Reshaping a nanobody against a bacterial cyclophilin-like protein

The target is a bacterial cyclophilin-like domain-containing protein, or one domain of it: MKKMKITANDRHFTANLEENATTAALLSQLPLTLPMLNLYNRELTYRFQQALPANEAHTTGYAVGDIAYWTPRHSLVIFYEQTGEVISNLQKIGHINAGDLKQFRSSRNIKMQFEED

The starting binder is a nanobody: EVQLVESGGGVVQPGGSLRLSCAASGFTFSDSEMYWYRQAAGIERELIASILDEENIYYVKSVKGRFTISRDNSENTMYLQMNSLRAEDTGLYYCAKDKWFDEDYGDLPPDDFLYWGQGTLVTVSS

Co-folded model of the target and the binder:
Amino acid sequence: MKKMKITANDRHFTANLEENATTAALLSQLPLTLPMLNLYNRELTYRFQQALPANEAHTTGYAVGDIAYWTPRHSLVIFYEQTGEVISNLQKIGHINAGDLKQFRSSRNIKMQFEED
Amino acid sequence: EVQLVESGGGVVQPGGSLRLSCAASGFTFSDSEMYWYRQAAGIERELIASILDEENIYYVKSVKGRFTISRDNSENTMYLQMNSLRAEDTGLYYCAKDKWFDEDYGDLPPDDFLYWGQGTLVTVSS
């Protein structure tokens, strides 16, 4: 099981990654420091200029802590709150298993560091 | 070169309707995700709706069922139909567009992800 370390300010998070083409492409670019847009009181997102491969995307809900790739805008998404939407074209990447995600409810954008663990 | 011009604001009574427009220029409108924000006095701007296409529309809970976002790509214009207006809907309404794909986005400052229009004022009062 591949793991990813996420750092935001002084806070550390660990995610377990699924095995798929999207996670392989993401891991090949790590480490990354990404400016994340806080949207919808629901998610942090960054939009890649080049699309990642995503061959298992589908219309689905999400859980708090899910990490996904939203294909229409090439977006890495971290969900920190459940607001009840079903979202088209989501490729599951992984899930954060440690860390308190409620602190992202501030609506503030944040810079995050991503590293293979 | 990105320009976003809101119009259609005004004064209405509670329960009334307004339709806001955002005329856009300086970018490929049909490829862009577009946003409506509003700002009541003394608080920060709140995202209330967004649209990429017919399958990808968002509404904040407080407006869902009352407001309808739409776009006309042939006119480079986004709309917000606001029905059943309430006093709490009073505020300055802004059109916005994100900067991804338009600039070197890898180094954007955290608070500089969006282009903004000038805003159009909506007042709901009896």

Residues are numbered sequentially along each chain, not by an antibody scheme. All structures and binding effects here come from computer models, and none is measured.

The site spans several strands and loops. The target's Arg47 and Arg73 form salt bridges with the binder's Glu33 in CDR1 and Asp98 in CDR3. CDR2 lies against the target's Tyr40 and Trp70, while CDR3 reaches across its Pro35, Leu37, Tyr46 and Asn109. Each design is built on the running best, initially the starting nanobody.

Design 1. The Y58V/F113P variant is predicted to bind far less avidly than the running best. In the starting binder, Tyr58 of CDR2 rests on the target's Tyr40 and Glu85, and Phe113 of CDR3 covers the target's Pro35, Met36, Leu37 and Asn109. The variant cannot be placed reliably. Losing both rings plausibly removes too much packing surface, but their separate costs are unknown.

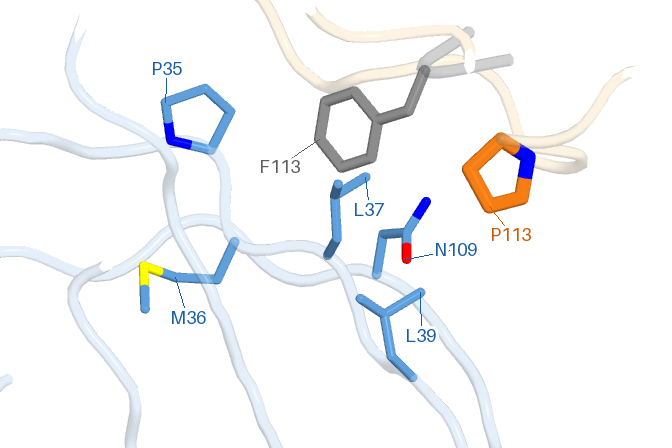
F113P beside target Pro35, Met36, Leu37 and Asn109, with the old side chain gray, the new one orange and target residues blue. Throughout, dashed lines are the polar contacts of just the one model drawn; the text goes by what most predictions agree on, which may be fewer bonds.

Design 2. In the E33M/F113L variant, the predicted bond with the target is stronger, and this design becomes the running best. Binder position 33 gives up its salt bridges and a hydrogen bond to target Tyr40, and instead lies against target Trp70, a natural partner for methionine. Binder Asp98 also loses its bridge to target Arg73. The binder's Leu113 still meets target Pro35, Leu37 and Asn109, while binder Tyr35 and Leu47 gain contact with target Leu39. Either replacement, or both, could supply the gain.

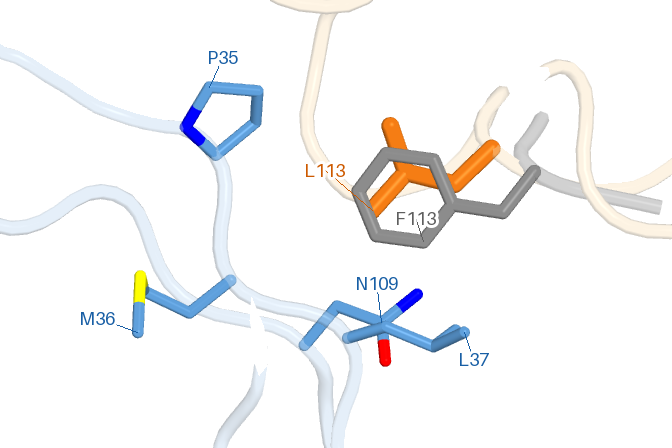
F113L with target Pro35, Met36, Leu37 and Asn109.

Design 3. Our model estimates that L52E diminishes binding. Like the leucine before it, this CDR2 glutamate lies along target Arg73, and it adds a salt bridge there. However, binder Met33 and Asn56 both lose touch with target Trp70, which suggests that the new charge pair is worth less than the packing it disturbs.

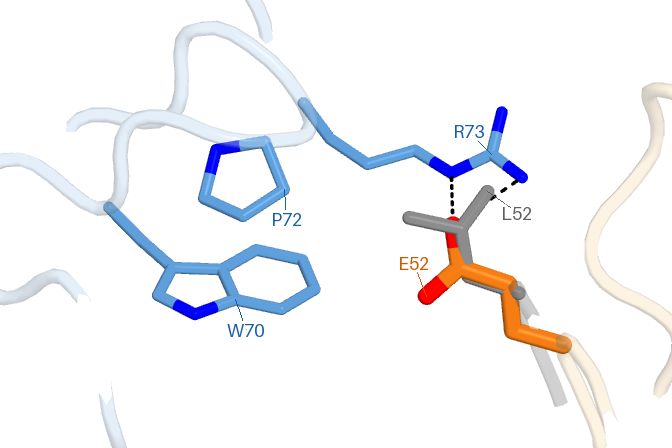
L52E with target Trp70, Pro72 and Arg73.

Design 4. If P110D is made, the binder is expected to bind worse. Pro110 in CDR3 fits against target Asn109, Ile110 and Lys111, with a backbone hydrogen bond to that asparagine. Aspartate keeps only the lysine contact and forms no salt bridge with it. Binder Asp98 regains its bridge to target Arg73, apparently too little compensation.

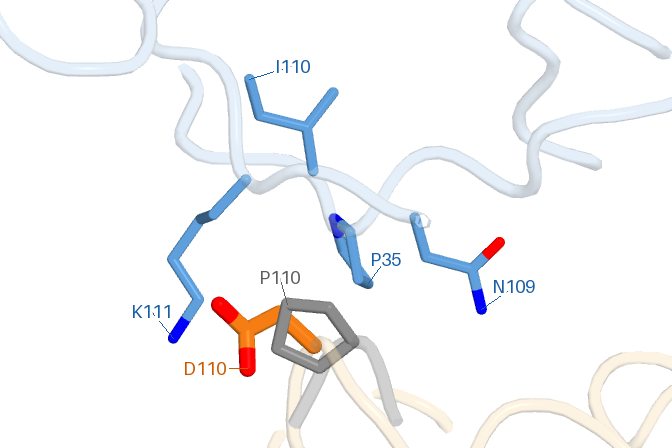
P110D with target Asn109, Ile110 and Lys111.

Design 5. The D31M/Y59R/P110N variant is predicted to bind less avidly than the running best. Binder position 31, in CDR1, keeps its backbone hydrogen bond to target Arg73, and position 59, in CDR2, loses only a glancing contact with target Glu85. The binder's Asn110 preserves most of proline's contacts and hydrogen-bonds to the backbone of target Lys111. These contacts do not explain the decline.

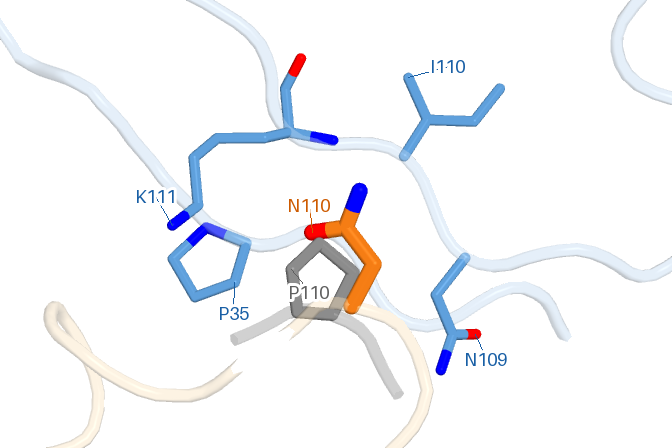
P110N with target Asn109, Ile110 and Lys111.

Design 6. In the L114F variant, the modelled bond is far weaker than in the running best. Both side chains at this CDR3 position touch target Leu37, but with phenylalanine, binder Tyr35 loses its hydrogen bond to target Arg47. Binder Met33 and Ser50 also lose their packing against target Trp70 and Tyr40, respectively. Although CDR3 gains contacts elsewhere, the larger ring may shift how the whole nanobody sits.

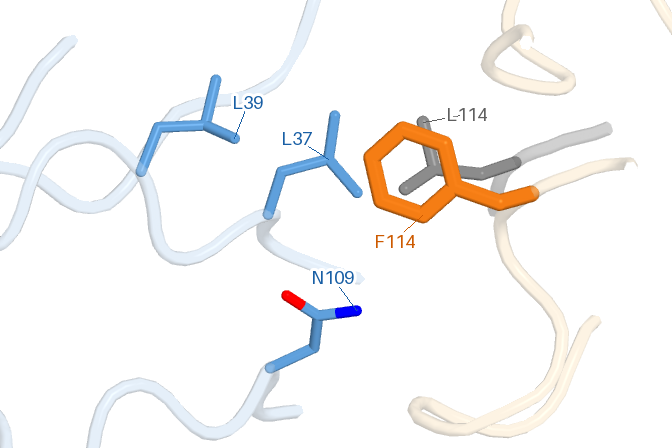
L114F with target Leu37, Leu39 and Asn109.

Design 7. Our model estimates that G106Q/L113R greatly diminishes binding. In CDR3, Gly106 only grazes the target, whereas Leu113 sits on the largely nonpolar patch around target Pro35 and Leu37. A long, charged arginine probably suits that patch poorly, but no dependable structure emerges and the glutamine may share the blame.

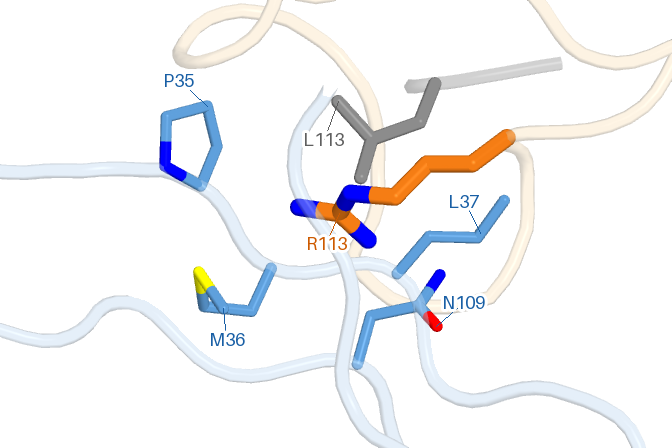
L113R with target Pro35, Met36, Leu37 and Asn109.

Design 8. With N56D, the binder is predicted to bind worse. This CDR2 position still touches target Trp70, yet binder Met33 loses that tryptophan, binder Tyr35 its hydrogen bond to target Arg47, and binder Ser50 its packing against target Tyr40. Since the side chain's size hardly changes, the added charge or lost amide donor is the likely cause.

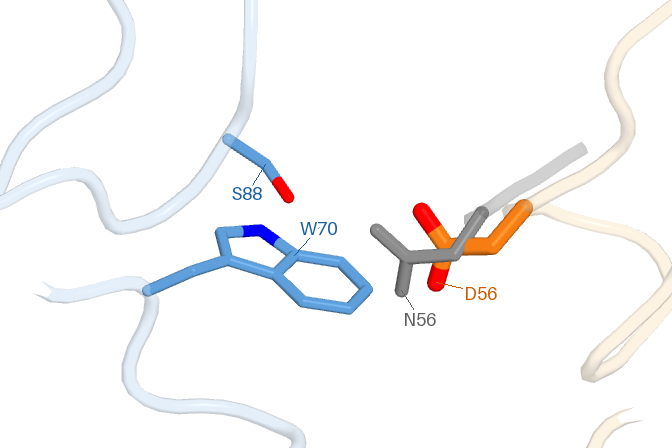
N56D with target Trp70 and Ser88.

Design 9. The D98V variant is expected to bind far less avidly than the running best. The binder's Asp98 forms a salt bridge with target Arg47, which valine cannot do. The model finds no convincing arrangement for the variant, but this lone replacement suggests that the arginine needs its acidic partner.

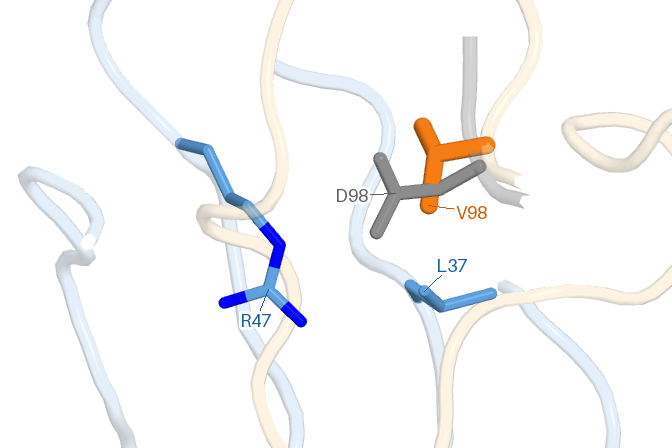
D98V, laid onto the earlier design's pose, with target Leu37 and Arg47.

Design 10. In the D98Y/G106L variant, the computed bond is much weaker. Binder Tyr98 leans on target Leu37, and binder Leu106 adds packing against target Pro35 and Tyr46 and a backbone hydrogen bond to target Lys111. Meanwhile, target Arg47 loses both the salt bridge from binder position 98 and the hydrogen bond with binder Tyr35. Extra nonpolar contact seems a poor substitute for these polar links.

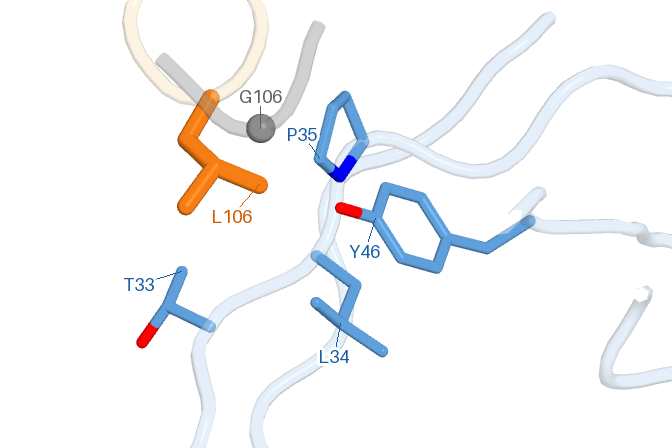
G106L with target Thr33, Leu34, Pro35 and Tyr46.

Design 11. Our model estimates that F101G boosts binding, so it joins E33M/F113L in the running best. Phe101 of CDR3, well packed in the starting nanobody, by now only brushes target Gln49 and His74, and glycine only brushes Gln49. No new contact explains the gain. Removing an underused ring may let the loop settle more comfortably.

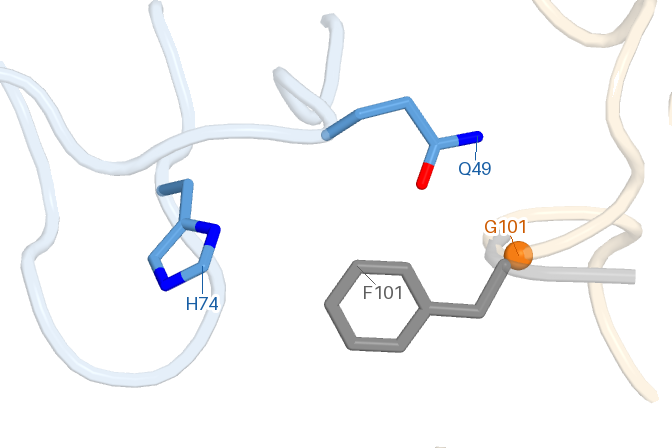
F101G with target Gln49 and His74.

Design 12. If L113F is made, restoring the original residue, the binder is expected to bind far worse. The ring reaches further than leucine, adding target Met36 and Lys111, but binder Tyr35 and Asp98 both lose their hold on target Arg47. Bulk here appears to disturb the polar center of the interface, and in this background leucine is clearly preferred.

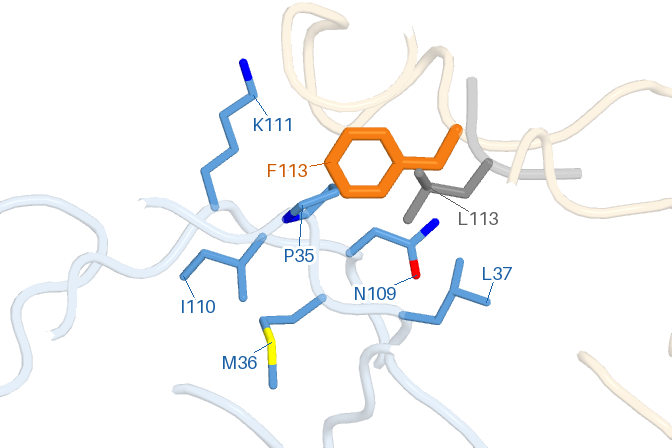
L113F with target Pro35, Met36, Leu37, Asn109 and Lys111.

Design 13. The W100Q/D107N variant is predicted to bind about as well as the running best, and is not carried forward. Trp100 in CDR3 lies against target Arg47 and Arg73 and hydrogen-bonds to the backbone of target Phe48. Glutamine keeps the Arg47 and Phe48 contacts and exchanges packing for hydrogen bonds at Arg73, perhaps an even trade. Binder position 107 makes no lasting contact in either form.

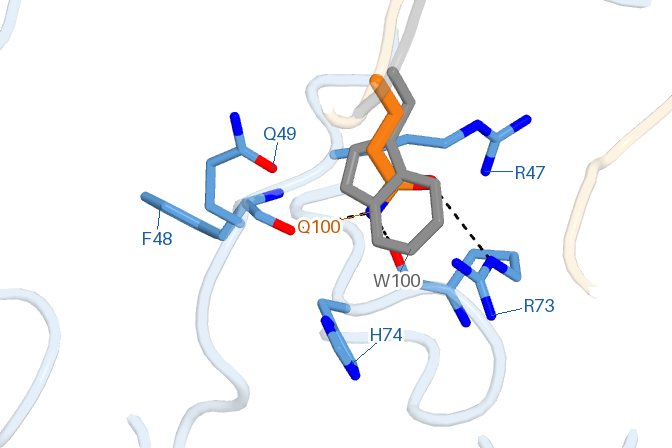
W100Q with target Arg47, Phe48, Gln49 and Arg73.

Design 14. In the Y58F/W100Q/L113N variant, the predicted bond is far weaker. Binder Phe58 lacks the hydroxyl for tyrosine's hydrogen bond to the backbone of target Tyr40. Binder Asn113 retains only target Leu37, and binder Gln100 shifts toward target Pro35, Leu37 and Tyr46. Because design 13 tolerates W100Q, suspicion falls on the other two replacements, though neither is tested alone.

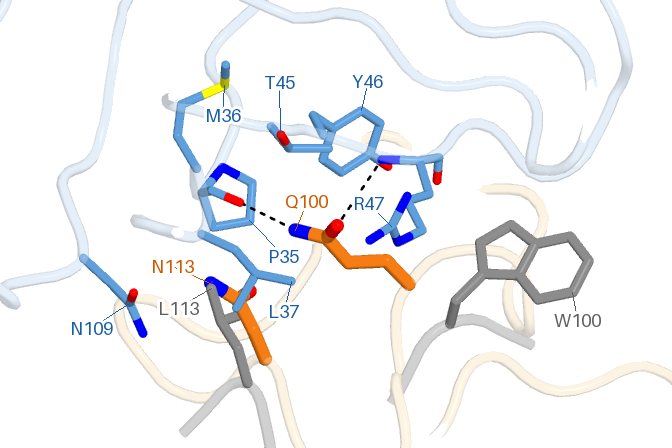
W100Q/L113N with target Pro35, Leu37, Tyr46, Arg47 and Asn109.

Design 15. Our model estimates that M33L/G106W diminishes binding. Binder Leu33 misses the contact that methionine makes with target Trp70, and binder Trp106, for all its size, only skims the surface. The links from binder Tyr35 and Asp98 to target Arg47 also disappear, a plausible source of the loss whichever replacement causes it.

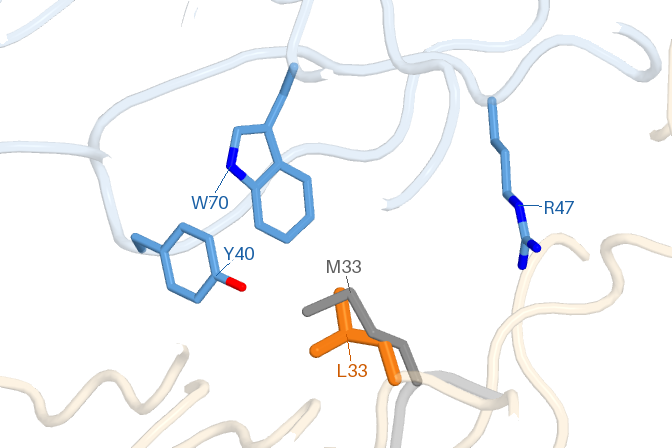
M33L with target Tyr40, Arg47 and Trp70.

Design 16. If Y58W/W100Q/G106E is made, the binder is predicted to bind better, and all three replacements enter the running best. Binder Trp58 stays against target Tyr40, giving up the hydrogen bond to its backbone for one to target Glu85. Binder Gln100 bonds to target Phe48 and Arg73 as in design 13, and binder Glu106 reaches target Leu34. Binder Asn56 and Gly101 gain hydrogen bonds to target Ser88 and Gln49, respectively, but they also do so in design 13 without benefit. That hints at a contribution from Trp58 or Glu106 without isolating either.

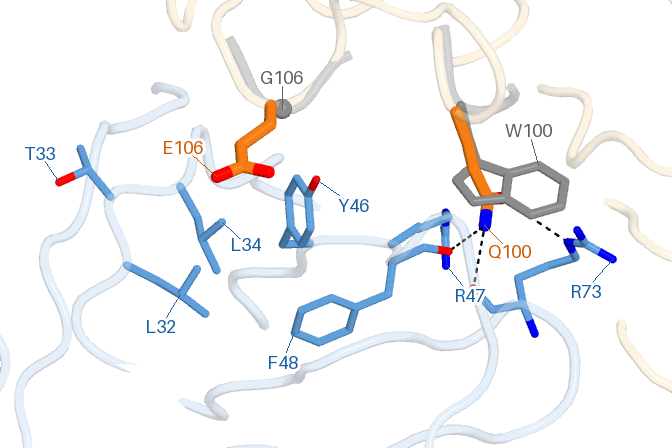
W100Q/G106E with target Leu34, Arg47, Phe48 and Arg73.

Design 17. The Q100L variant is expected to bind about as well as the running best, which keeps its glutamine. Leucine gives up the hydrogen bonds to target Phe48 and Arg73 and nestles against target Leu37, Tyr46 and Arg47. With both polar groups and nonpolar surface within reach, this binder position seems able to use either chemistry.

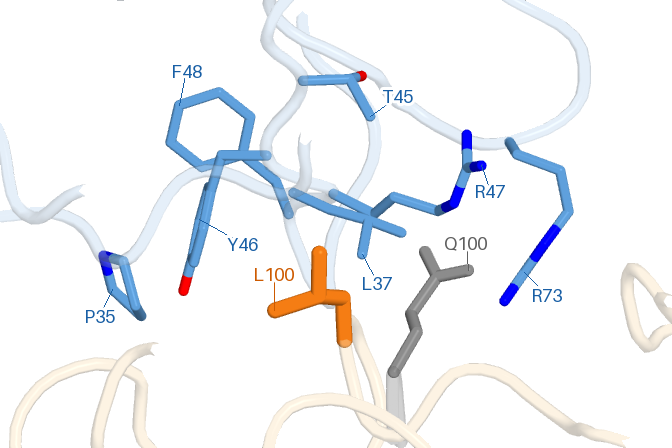
Q100L with target Leu37, Tyr46, Arg47, Phe48 and Arg73.

Design 18. In the W58A/Y105L variant, the modelled bond is far weaker than in the running best. Binder Ala58 still touches target Tyr40 but loses the hydrogen bond to target Glu85. In CDR3, Leu105 scarcely reaches the surface, whereas tyrosine lies against target Tyr46 and Arg47. A new salt bridge from binder Lys64 to target Glu85 apparently cannot offset removing both rings.

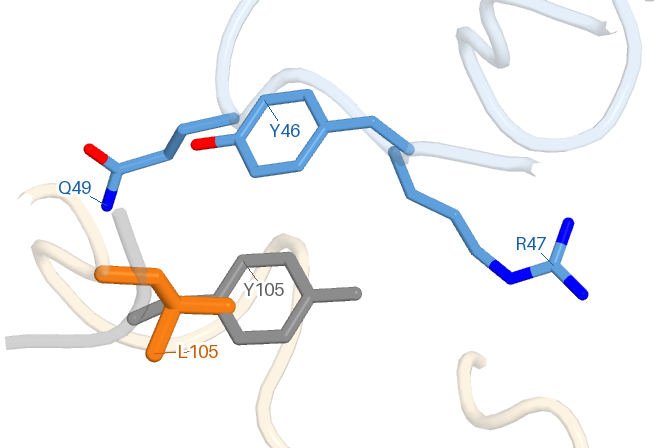
Y105L with target Tyr46, Arg47 and Gln49.

The best design overall is design 16, which carries E33M/Y58W/W100Q/F101G/G106E/F113L. Its interface is modelled with confidence, and it is predicted to bind far better than the starting nanobody.

Its sequence is: EVQLVESGGGVVQPGGSLRLSCAASGFTFSDSMMYWYRQAAGIERELIASILDEENIWYVKSVKGRFTISRDNSENTMYLQMNSLRAEDTGLYYCAKDKQGDEDYEDLPPDDLLYWGQGTLVTVSS

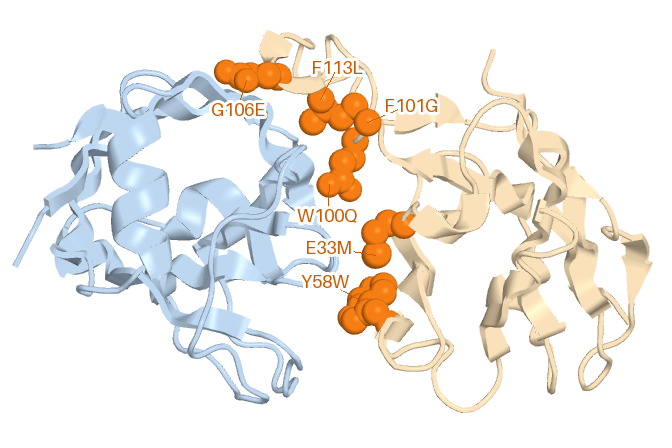
The whole final complex, with the target pale blue, the binder pale orange and side chains that differ from the start as orange spheres.

Above all, the predictions favor a binder that satisfies target Arg47, with a salt bridge from binder Asp98 and a hydrogen bond from binder Tyr35. Every design seen to lose either link fares worse. Nearby, they favor moderately sized nonpolar side chains: leucines at binder positions 113 and 114 over target Leu37, and binder Pro110 against the target stretch from Asn109 to Lys111.

The predictions also favor asparagine at binder position 56, leucine at 52 and glycine over phenylalanine at 101, while position 100 accepts tryptophan, glutamine or leucine. With less certainty, because the replacements come in groups, they favor binder Met33 on target Trp70, an aromatic hydrogen-bond donor at binder position 58 by target Tyr40 and Glu85, and binder Tyr105 on target Tyr46 and Arg47. They argue against phenylalanine at binder position 113 or 114, new acidic residues at 52, 56 or 110, and any added contact that costs target Arg47 its partners.